Substitutions in a minibinder against a DUF192 domain protein

The target is a DUF192 domain-containing protein from Chloroflexota.

Target sequence: MFKHGMKDHSVTIRNLSNPAIAPIRGKWCQSFLARLRGFTFRSQLKPEEGLVLVESRDSRIETSIHMLFVWTDLAVAWVNSQNQVVDTVLAKAWRPFYGPIKPARYVIEYHPARYGELQIGDQIAFDHD

Starting binder: LFKELTEEELENMSDEELEEHVEEYIDLVKEELEKEKKADDDDDDDDDDDEEYEKILAYMERKIKLLLILIIKIR

In silico complex, binder last:
Amino acid sequence: MFKHGMKDHSVTIRNLSNPAIAPIRGKWCQSFLARLRGFTFRSQLKPEEGLVLVESRDSRIETSIHMLFVWTDLAVAWVNSQNQVVDTVLAKAWRPFYGPIKPARYVIEYHPARYGELQIGDQIAFDHD
Amino acid sequence: LFKELTEEELENMSDEELEEHVEEYIDLVKEELEKEKKADDDDDDDDDDDEEYEKILAYMERKIKLLLILIIKIR
Repeated sequence: MFKHGMKDHSVTIRNLSNPAIAPIRGKWCQSFLARLRGFTFRSQLKPEEGLVLVESRDSRIETSIHMLFVWTDLAVAWVNSQNQVVDTVLAKAWRPFYGPIKPARYVIEYHPARYGELQIGDQIAFDHD
Repeated sequence: LFKELTEEELENMSDEELEEHVEEYIDLVKEELEKEKKADDDDDDDDDDDEEYEKILAYMERKIKLLLILIIKIR
């Protein structure tokens, strides 16, 4: 039985539309503080590293991001409640704002060198432990 | 344009200097949202778009200010 305390837990992110890409290993950031923290104060990521900012429903408002106090670029994919990528960007360190062109529930942030591995229309799977 | 802080610069800033720096960042968020608003402003749902961008700005400003408070508190 999984405990409720699994809000902020490890997740494996897979691209079902392109299974040949390596999975992203990251944190399922569901609590407000985890989402607020994100990758702040990070200057680099491990190649496989990422995180998922998790909202309660599809929204353009709640899945908009800033890069204040983020010292690395981040590859970003916005994913809706049907687990489809709706927008992507290479978010530049310290840039003031990035938001999805369509409502999303999840924001995947991952290694900037992997930008392009999650493309609009791709189907995503989140494997929780 | 916007001055990115090193970790050392951040730790040596007064609370007032950090607040000013973050206010400059919020001004850039406002500017970027205005650019996004202009790019979308071309159909019969203009009023809905304006309200959505105001909500995005309010949400972002709230998150940024809470992050500022957290940083001041822990340093």

All structures and outcomes here are computed rather than measured, with each effect judged by comparing predicted interfaces.

Round 1. With I56V and I71K, both in helix 3, the binder is predicted to bind more weakly than the starting design, which remains the template. Originally, binder I56 rests against target I61 and F97, and binder I71 against target F41 and F69. The variant cannot be placed reliably. Shortening one hydrophobic side chain or putting a charge beside aromatic rings could each be responsible.

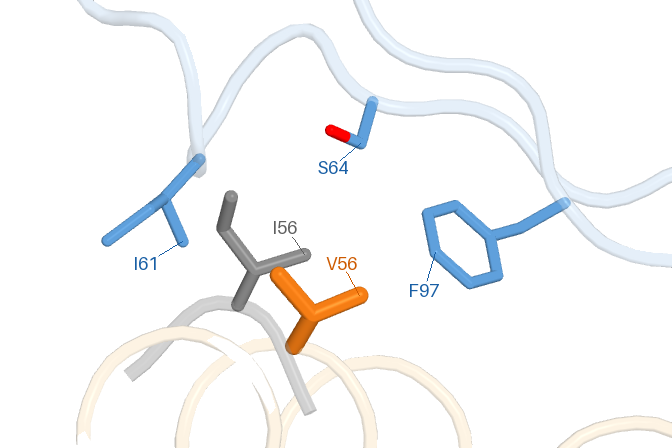
I56V beside target I61, S64 and F97, with the old side chain gray, the new one orange and target residues blue. Only one of the repeated predictions is pictured each time, with dashes for its possible hydrogen bonds; some don't hold up in repeat predictions, and the text doesn't count them.

Round 2. The combination E7P, L66E and I71A comes out far ahead in the prediction and becomes the template. In helix 1, binder P7 settles against target W71, which glutamate only grazed. Binder E66 keeps target F32 and adds L36, probably through its nonpolar stem, while A71 still meets target F41 and F69. Binder I74 also reaches target F41, so the smaller alanine may allow a closer fit, though the credit is shared.

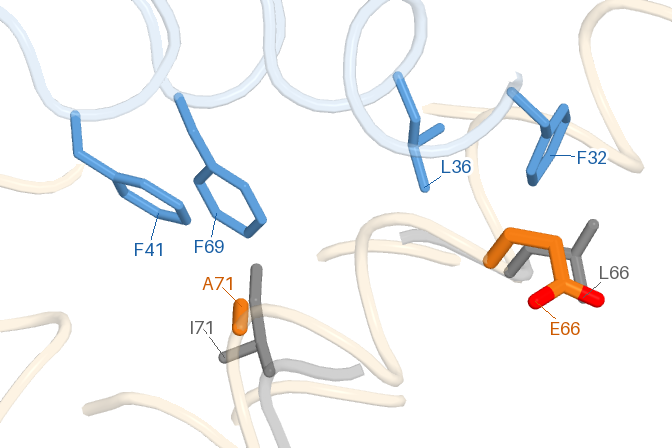
I71A and L66E with target F32, L36, F41 and F69.

Round 3. Together, L5I, E32S and I56Y are predicted to be very harmful. Binder I5, in the N-terminal loop, keeps leucine's contacts. In helix 2, however, binder S32 loses the salt bridge to target R95 and scarcely reaches P96 and F97. Binder Y56 adds target S64, but nearby K55 loses target I61, suggesting that the ring pushes its neighbors away.

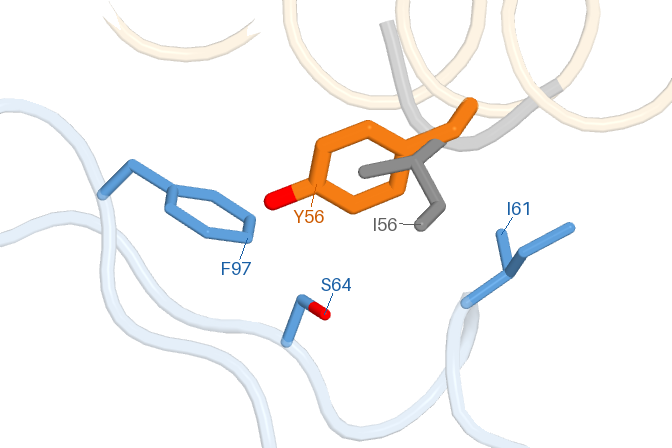
I56Y with target I61, S64 and F97.

Round 4. The variant with I56S and L67Q is predicted to bind much more weakly. Binder S56 no longer reaches target F97, and binder K55 and Y59 lose target I61. In helix 3, binder Q67 gives up leucine's contacts with target T40 and L68 but hydrogen-bonds to H66 and the L36 backbone. The new polar bonds apparently cannot repay the lost hydrophobic contact.

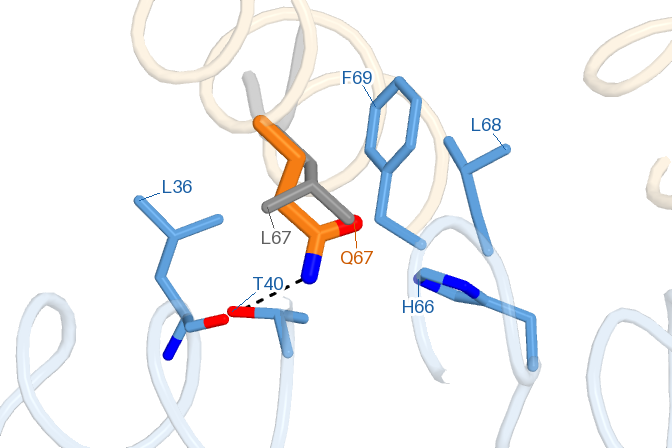
L67Q with target L36, T40, H66, L68 and F69.

Round 5. L5F, P7Y and L70A put the design far behind in the prediction, with no dependable binding position. In the template, binder L5 touches target W94 and forms a backbone hydrogen bond with W71, which binder P7 also contacts. Binder L70 only skims the target. Aromatic rings may be too bulky for this stretch near the N-terminus.

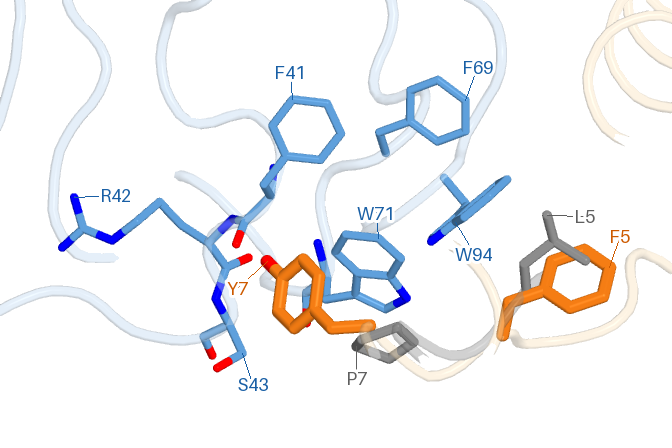
L5F and P7Y laid onto the template's pose, near target F41, F69, W71 and W94.

Round 6. Combining L10Y, Y25W and L67E is predicted to be very harmful, and the complex becomes uncertain. Binder L10 had lain against target F41, F69 and W71, and binder L67 against another largely nonpolar patch. Binder Y25, in helix 2, had hydrogen-bonded to the backbone of target M67, L68, W94 and R95. Tryptophan lacks tyrosine's hydroxyl and probably cannot reproduce this network, though the other substitutions may contribute.

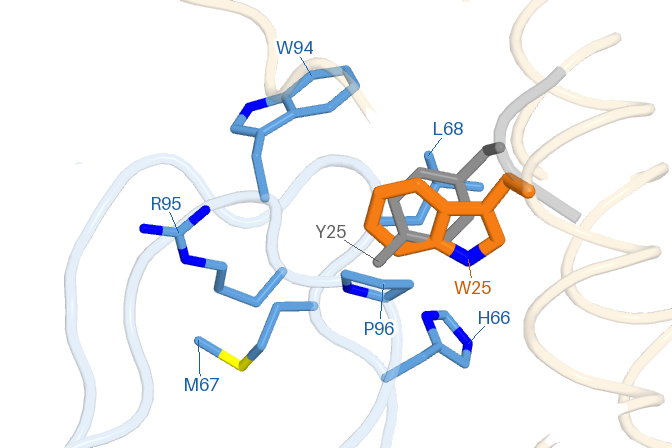
Y25W with target H66, M67, L68, W94, R95 and P96.

Round 7. With L5F and T6Q, binding is predicted to be much weaker, and no trustworthy arrangement emerges. Binder T6 had only brushed target W71, whereas L5 engages both W71 and W94. Since L5F also appears in round 5, poor accommodation of its ring is the likelier explanation.

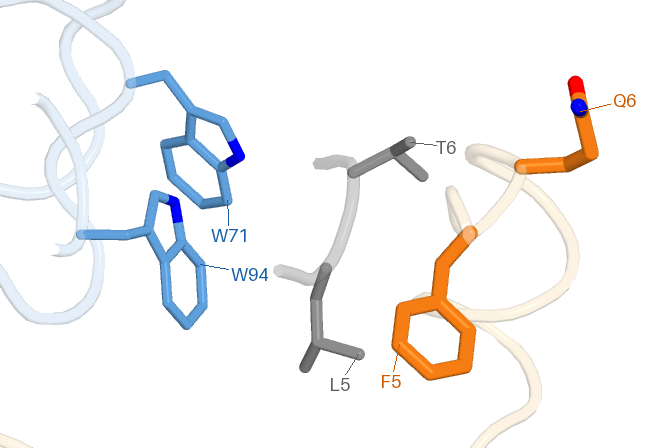
L5F and T6Q laid onto the template's pose, beside target W71 and W94.

Round 8. The pair L10F and E52L is predicted to be helpful and joins the template. Binder F10 retains target F41, F69 and W71, offering that aromatic cluster a broader nonpolar face. In helix 3, binder L52 stays against target R60 and I61 while giving up glutamate's salt bridge to R60. That bridge seems dispensable, although either substitution could supply the gain.

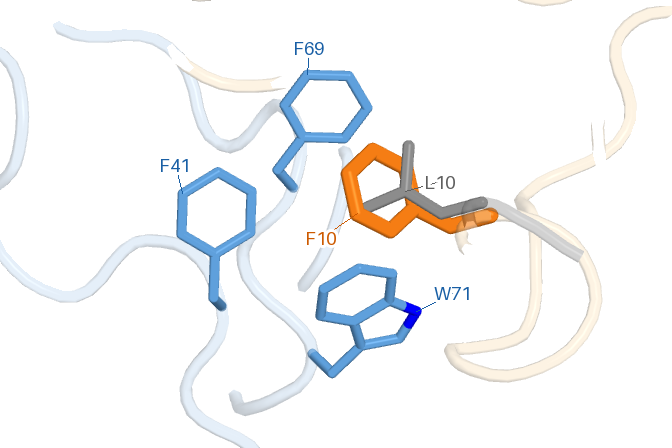
L10F with target F41, F69 and W71.

Round 9. A design carrying Y25E, Y59H and I74D comes out far behind in the prediction. Binder E25 loses tyrosine's hydrogen bonds to the target backbone and its contacts with W94 and P96, keeping only L68. In helix 3, binder H59 adds hydrogen bonds to the backbone of target I61 and E62, and D74 trades target F41 for a salt bridge with R37. These gains probably cannot replace the tyrosine.

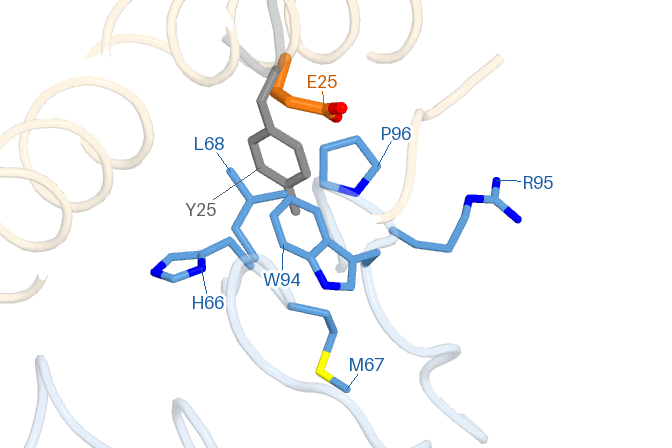
Y25E with target H66, M67, L68, W94, R95 and P96.

Round 10. L18F with E32K is predicted to bind much more weakly, leaving the binder's placement unresolved. Both sit in helix 2, where binder L18 had touched target F69 and binder E32 had touched target P96 and F97. The ring may crowd F69, or the lysine may be repelled by nearby target R95.

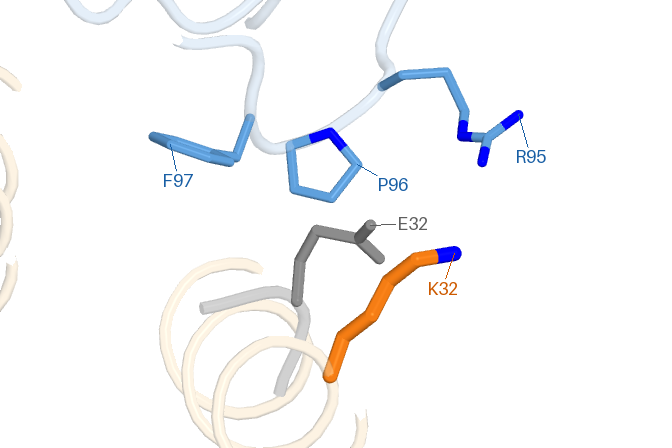
E32K laid onto the template's pose, near target R95, P96 and F97.

Round 11. E66A and L67E are predicted to be harmless but bring no clear gain, so the template stands. Binder A66 keeps target F32 and L36. Binder E67 still lies along target L36, L68 and F69, and now hydrogen-bonds to T40. This tolerance suggests that the losses in rounds 4 and 6 owe more to the substitutions accompanying those at binder position 67.

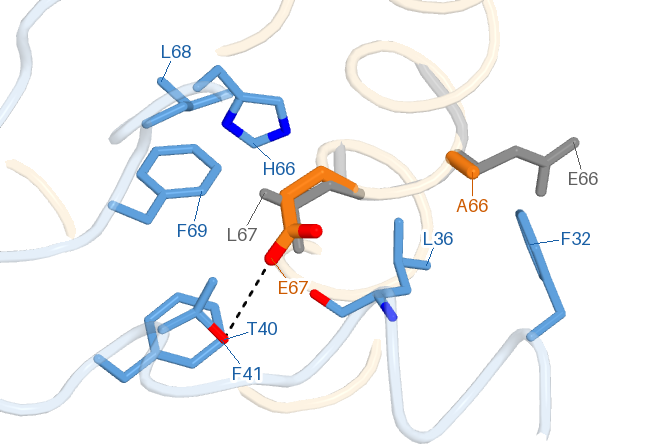
L67E and E66A with target F32, L36, T40, H66, L68 and F69.

Round 12. Introducing E4W, L18W and I74W is predicted to be very harmful. Binder W4 leaves target W94 for M67, V70, W71 and A93, and binder F2 and L5 lose W94 too. Binder W18 loses target F69, while W74 keeps target F41 and adds R37. The large rings seem to disturb the fit despite making new contacts.

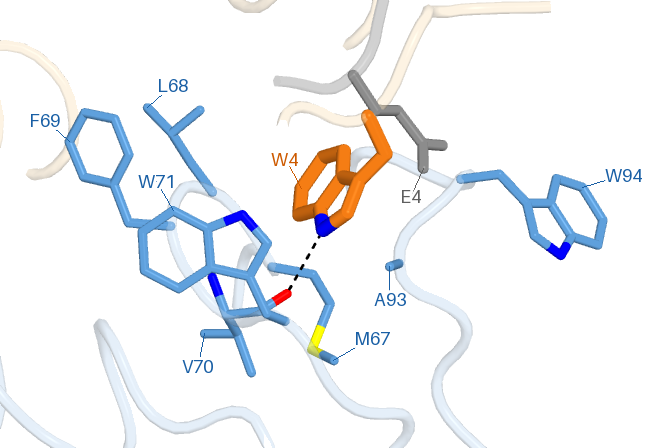
E4W with target M67, V70, W71, A93 and W94.

Round 13. The substitutions Y25Q, L28N and I56L leave the design far behind in the prediction, without a credible bound position. Glutamine removes the ring at binder position 25, and asparagine puts a polar group where binder L28 met target P96. Leucine changes the branching at binder position 56, beside target I61 and F97. Any of these could spoil the fit.

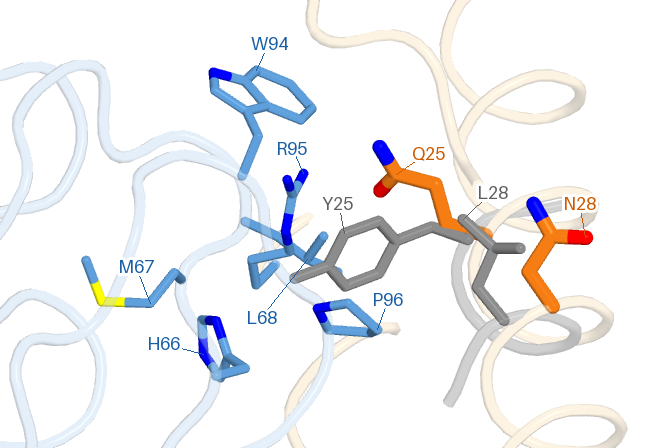
Y25Q and L28N with target H66, M67, L68, W94, R95 and P96.

Round 14. With L28W, E36R and D40E, all in helix 2, the design is predicted to bind more tightly and becomes the template. Binder W28 extends from target P96 to R95, both plausible partners for a flat ring. Binder R36 keeps target F97, and E40 forms a salt bridge with target R60, which the shorter aspartate hardly reached. Their separate contributions are unknown.

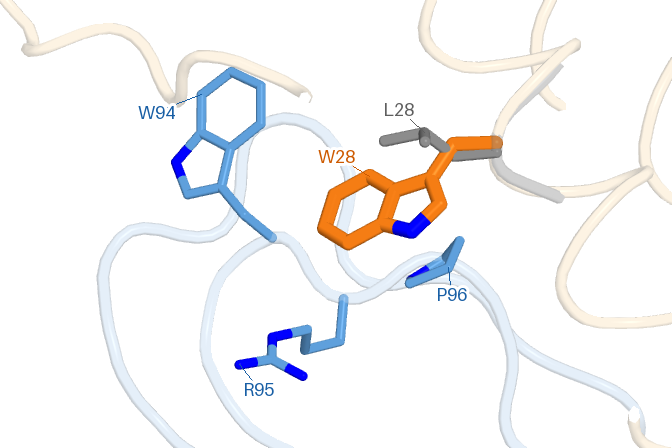
L28W with target W94, R95 and P96.

Round 15. The set E4P, E32A and K35A comes out about level in the prediction and is not kept. Binder P4 retains target W94, and A32 keeps target P96 but loses F97. Binder position 35 has no lasting contact before or after. Glutamate thus appears unnecessary at binder positions 4 and 32 in this template.

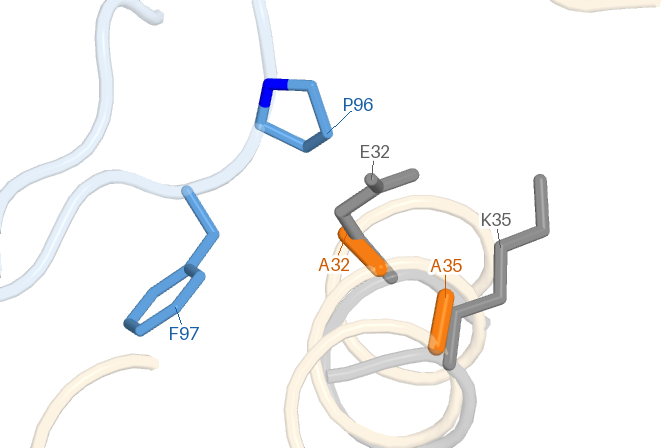
E32A and K35A with target P96 and F97.

Round 16. L33V, I64V and L67A are predicted to be harmless, and the template is unchanged. Binder V33 retains target F97, V64 keeps target H66 but loses L68, and A67 only grazes the patch that leucine covered. New hydrogen bonds elsewhere, including binder Y53 to target R60, may compensate, but the contacts do not fully explain this tolerance.

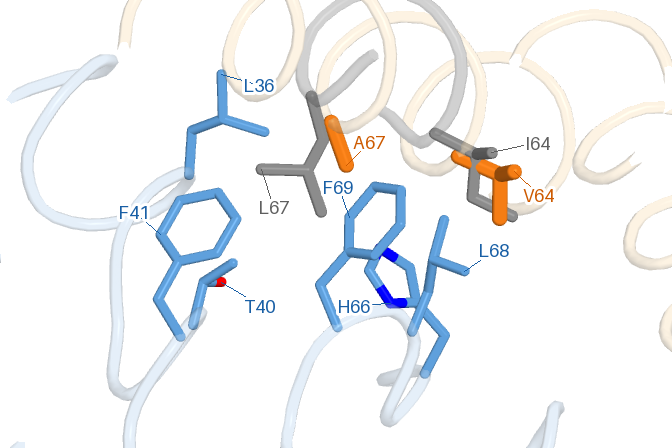
L67A and I64V with target L36, T40, F41, H66, L68 and F69.

Round 17. For E4P, E32A and L57Y, predicted binding is essentially unchanged, so the template stays. Binder P4 again touches target W94, and A32 again keeps target P96 without F97. Neither leucine nor tyrosine at binder position 57, in helix 3, steadily engages the target, consistent with the resemblance to round 15.

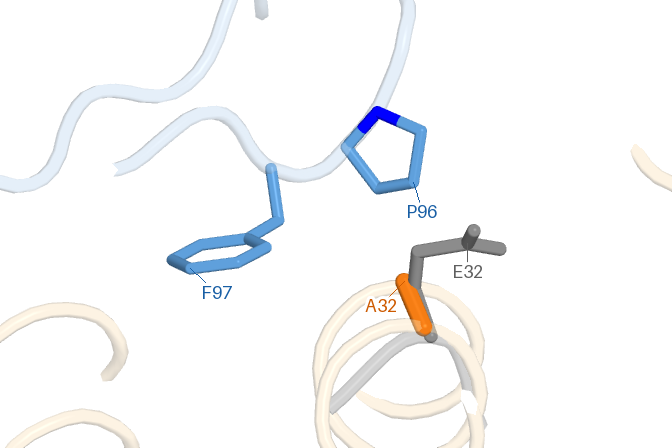
E32A with target P96 and F97.

The best design is the template from round 14, carrying E7P, L10F, L28W, E36R, D40E, E52L, L66E and I71A. It comes out far ahead of the start in the prediction, with a confidently modelled interface.

Final binder: LFKELTPEEFENMSDEELEEHVEEYIDWVKEELEKRKKAEDDDDDDDDDDELYEKILAYMERKIKELLILAIKIR

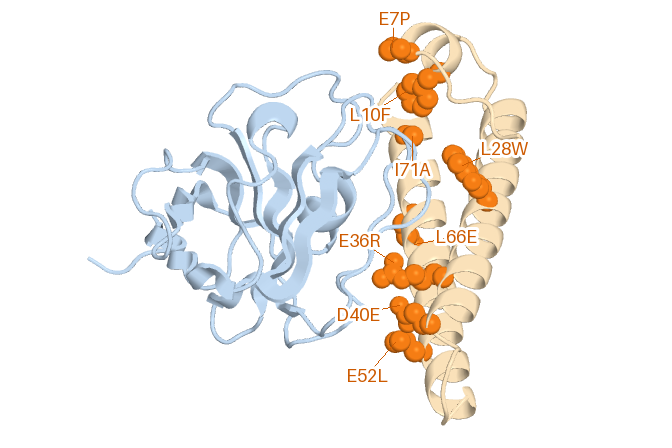
The final complex, with the target pale blue, the binder pale orange and side chains that differ from the start as orange spheres.

Against this target, the predictions favor nonpolar contact around a tyrosine at binder position 25, which hydrogen-bonds to the target backbone, and an isoleucine at binder position 56, against target I61 and F97. Every variant replacing either falls behind, although none changes it alone. The target's aromatic F41, F69, W71 and W94 appear well served by binder L5, P7, F10, L18, A71 and I74. The favored design also sets binder W28 against target R95 and P96, and binder E40 and L52 beside target R60.

Binder position 66 accepts glutamate or alanine, as does 67, while position 4 accepts proline and 32 accepts alanine. With the caution that substitutions come in groups, the predictions argue against large rings at binder positions 4, 5 and 18, lysine at 32 or 71, and trading the contacts of Y25 or I56 for polar bonds elsewhere.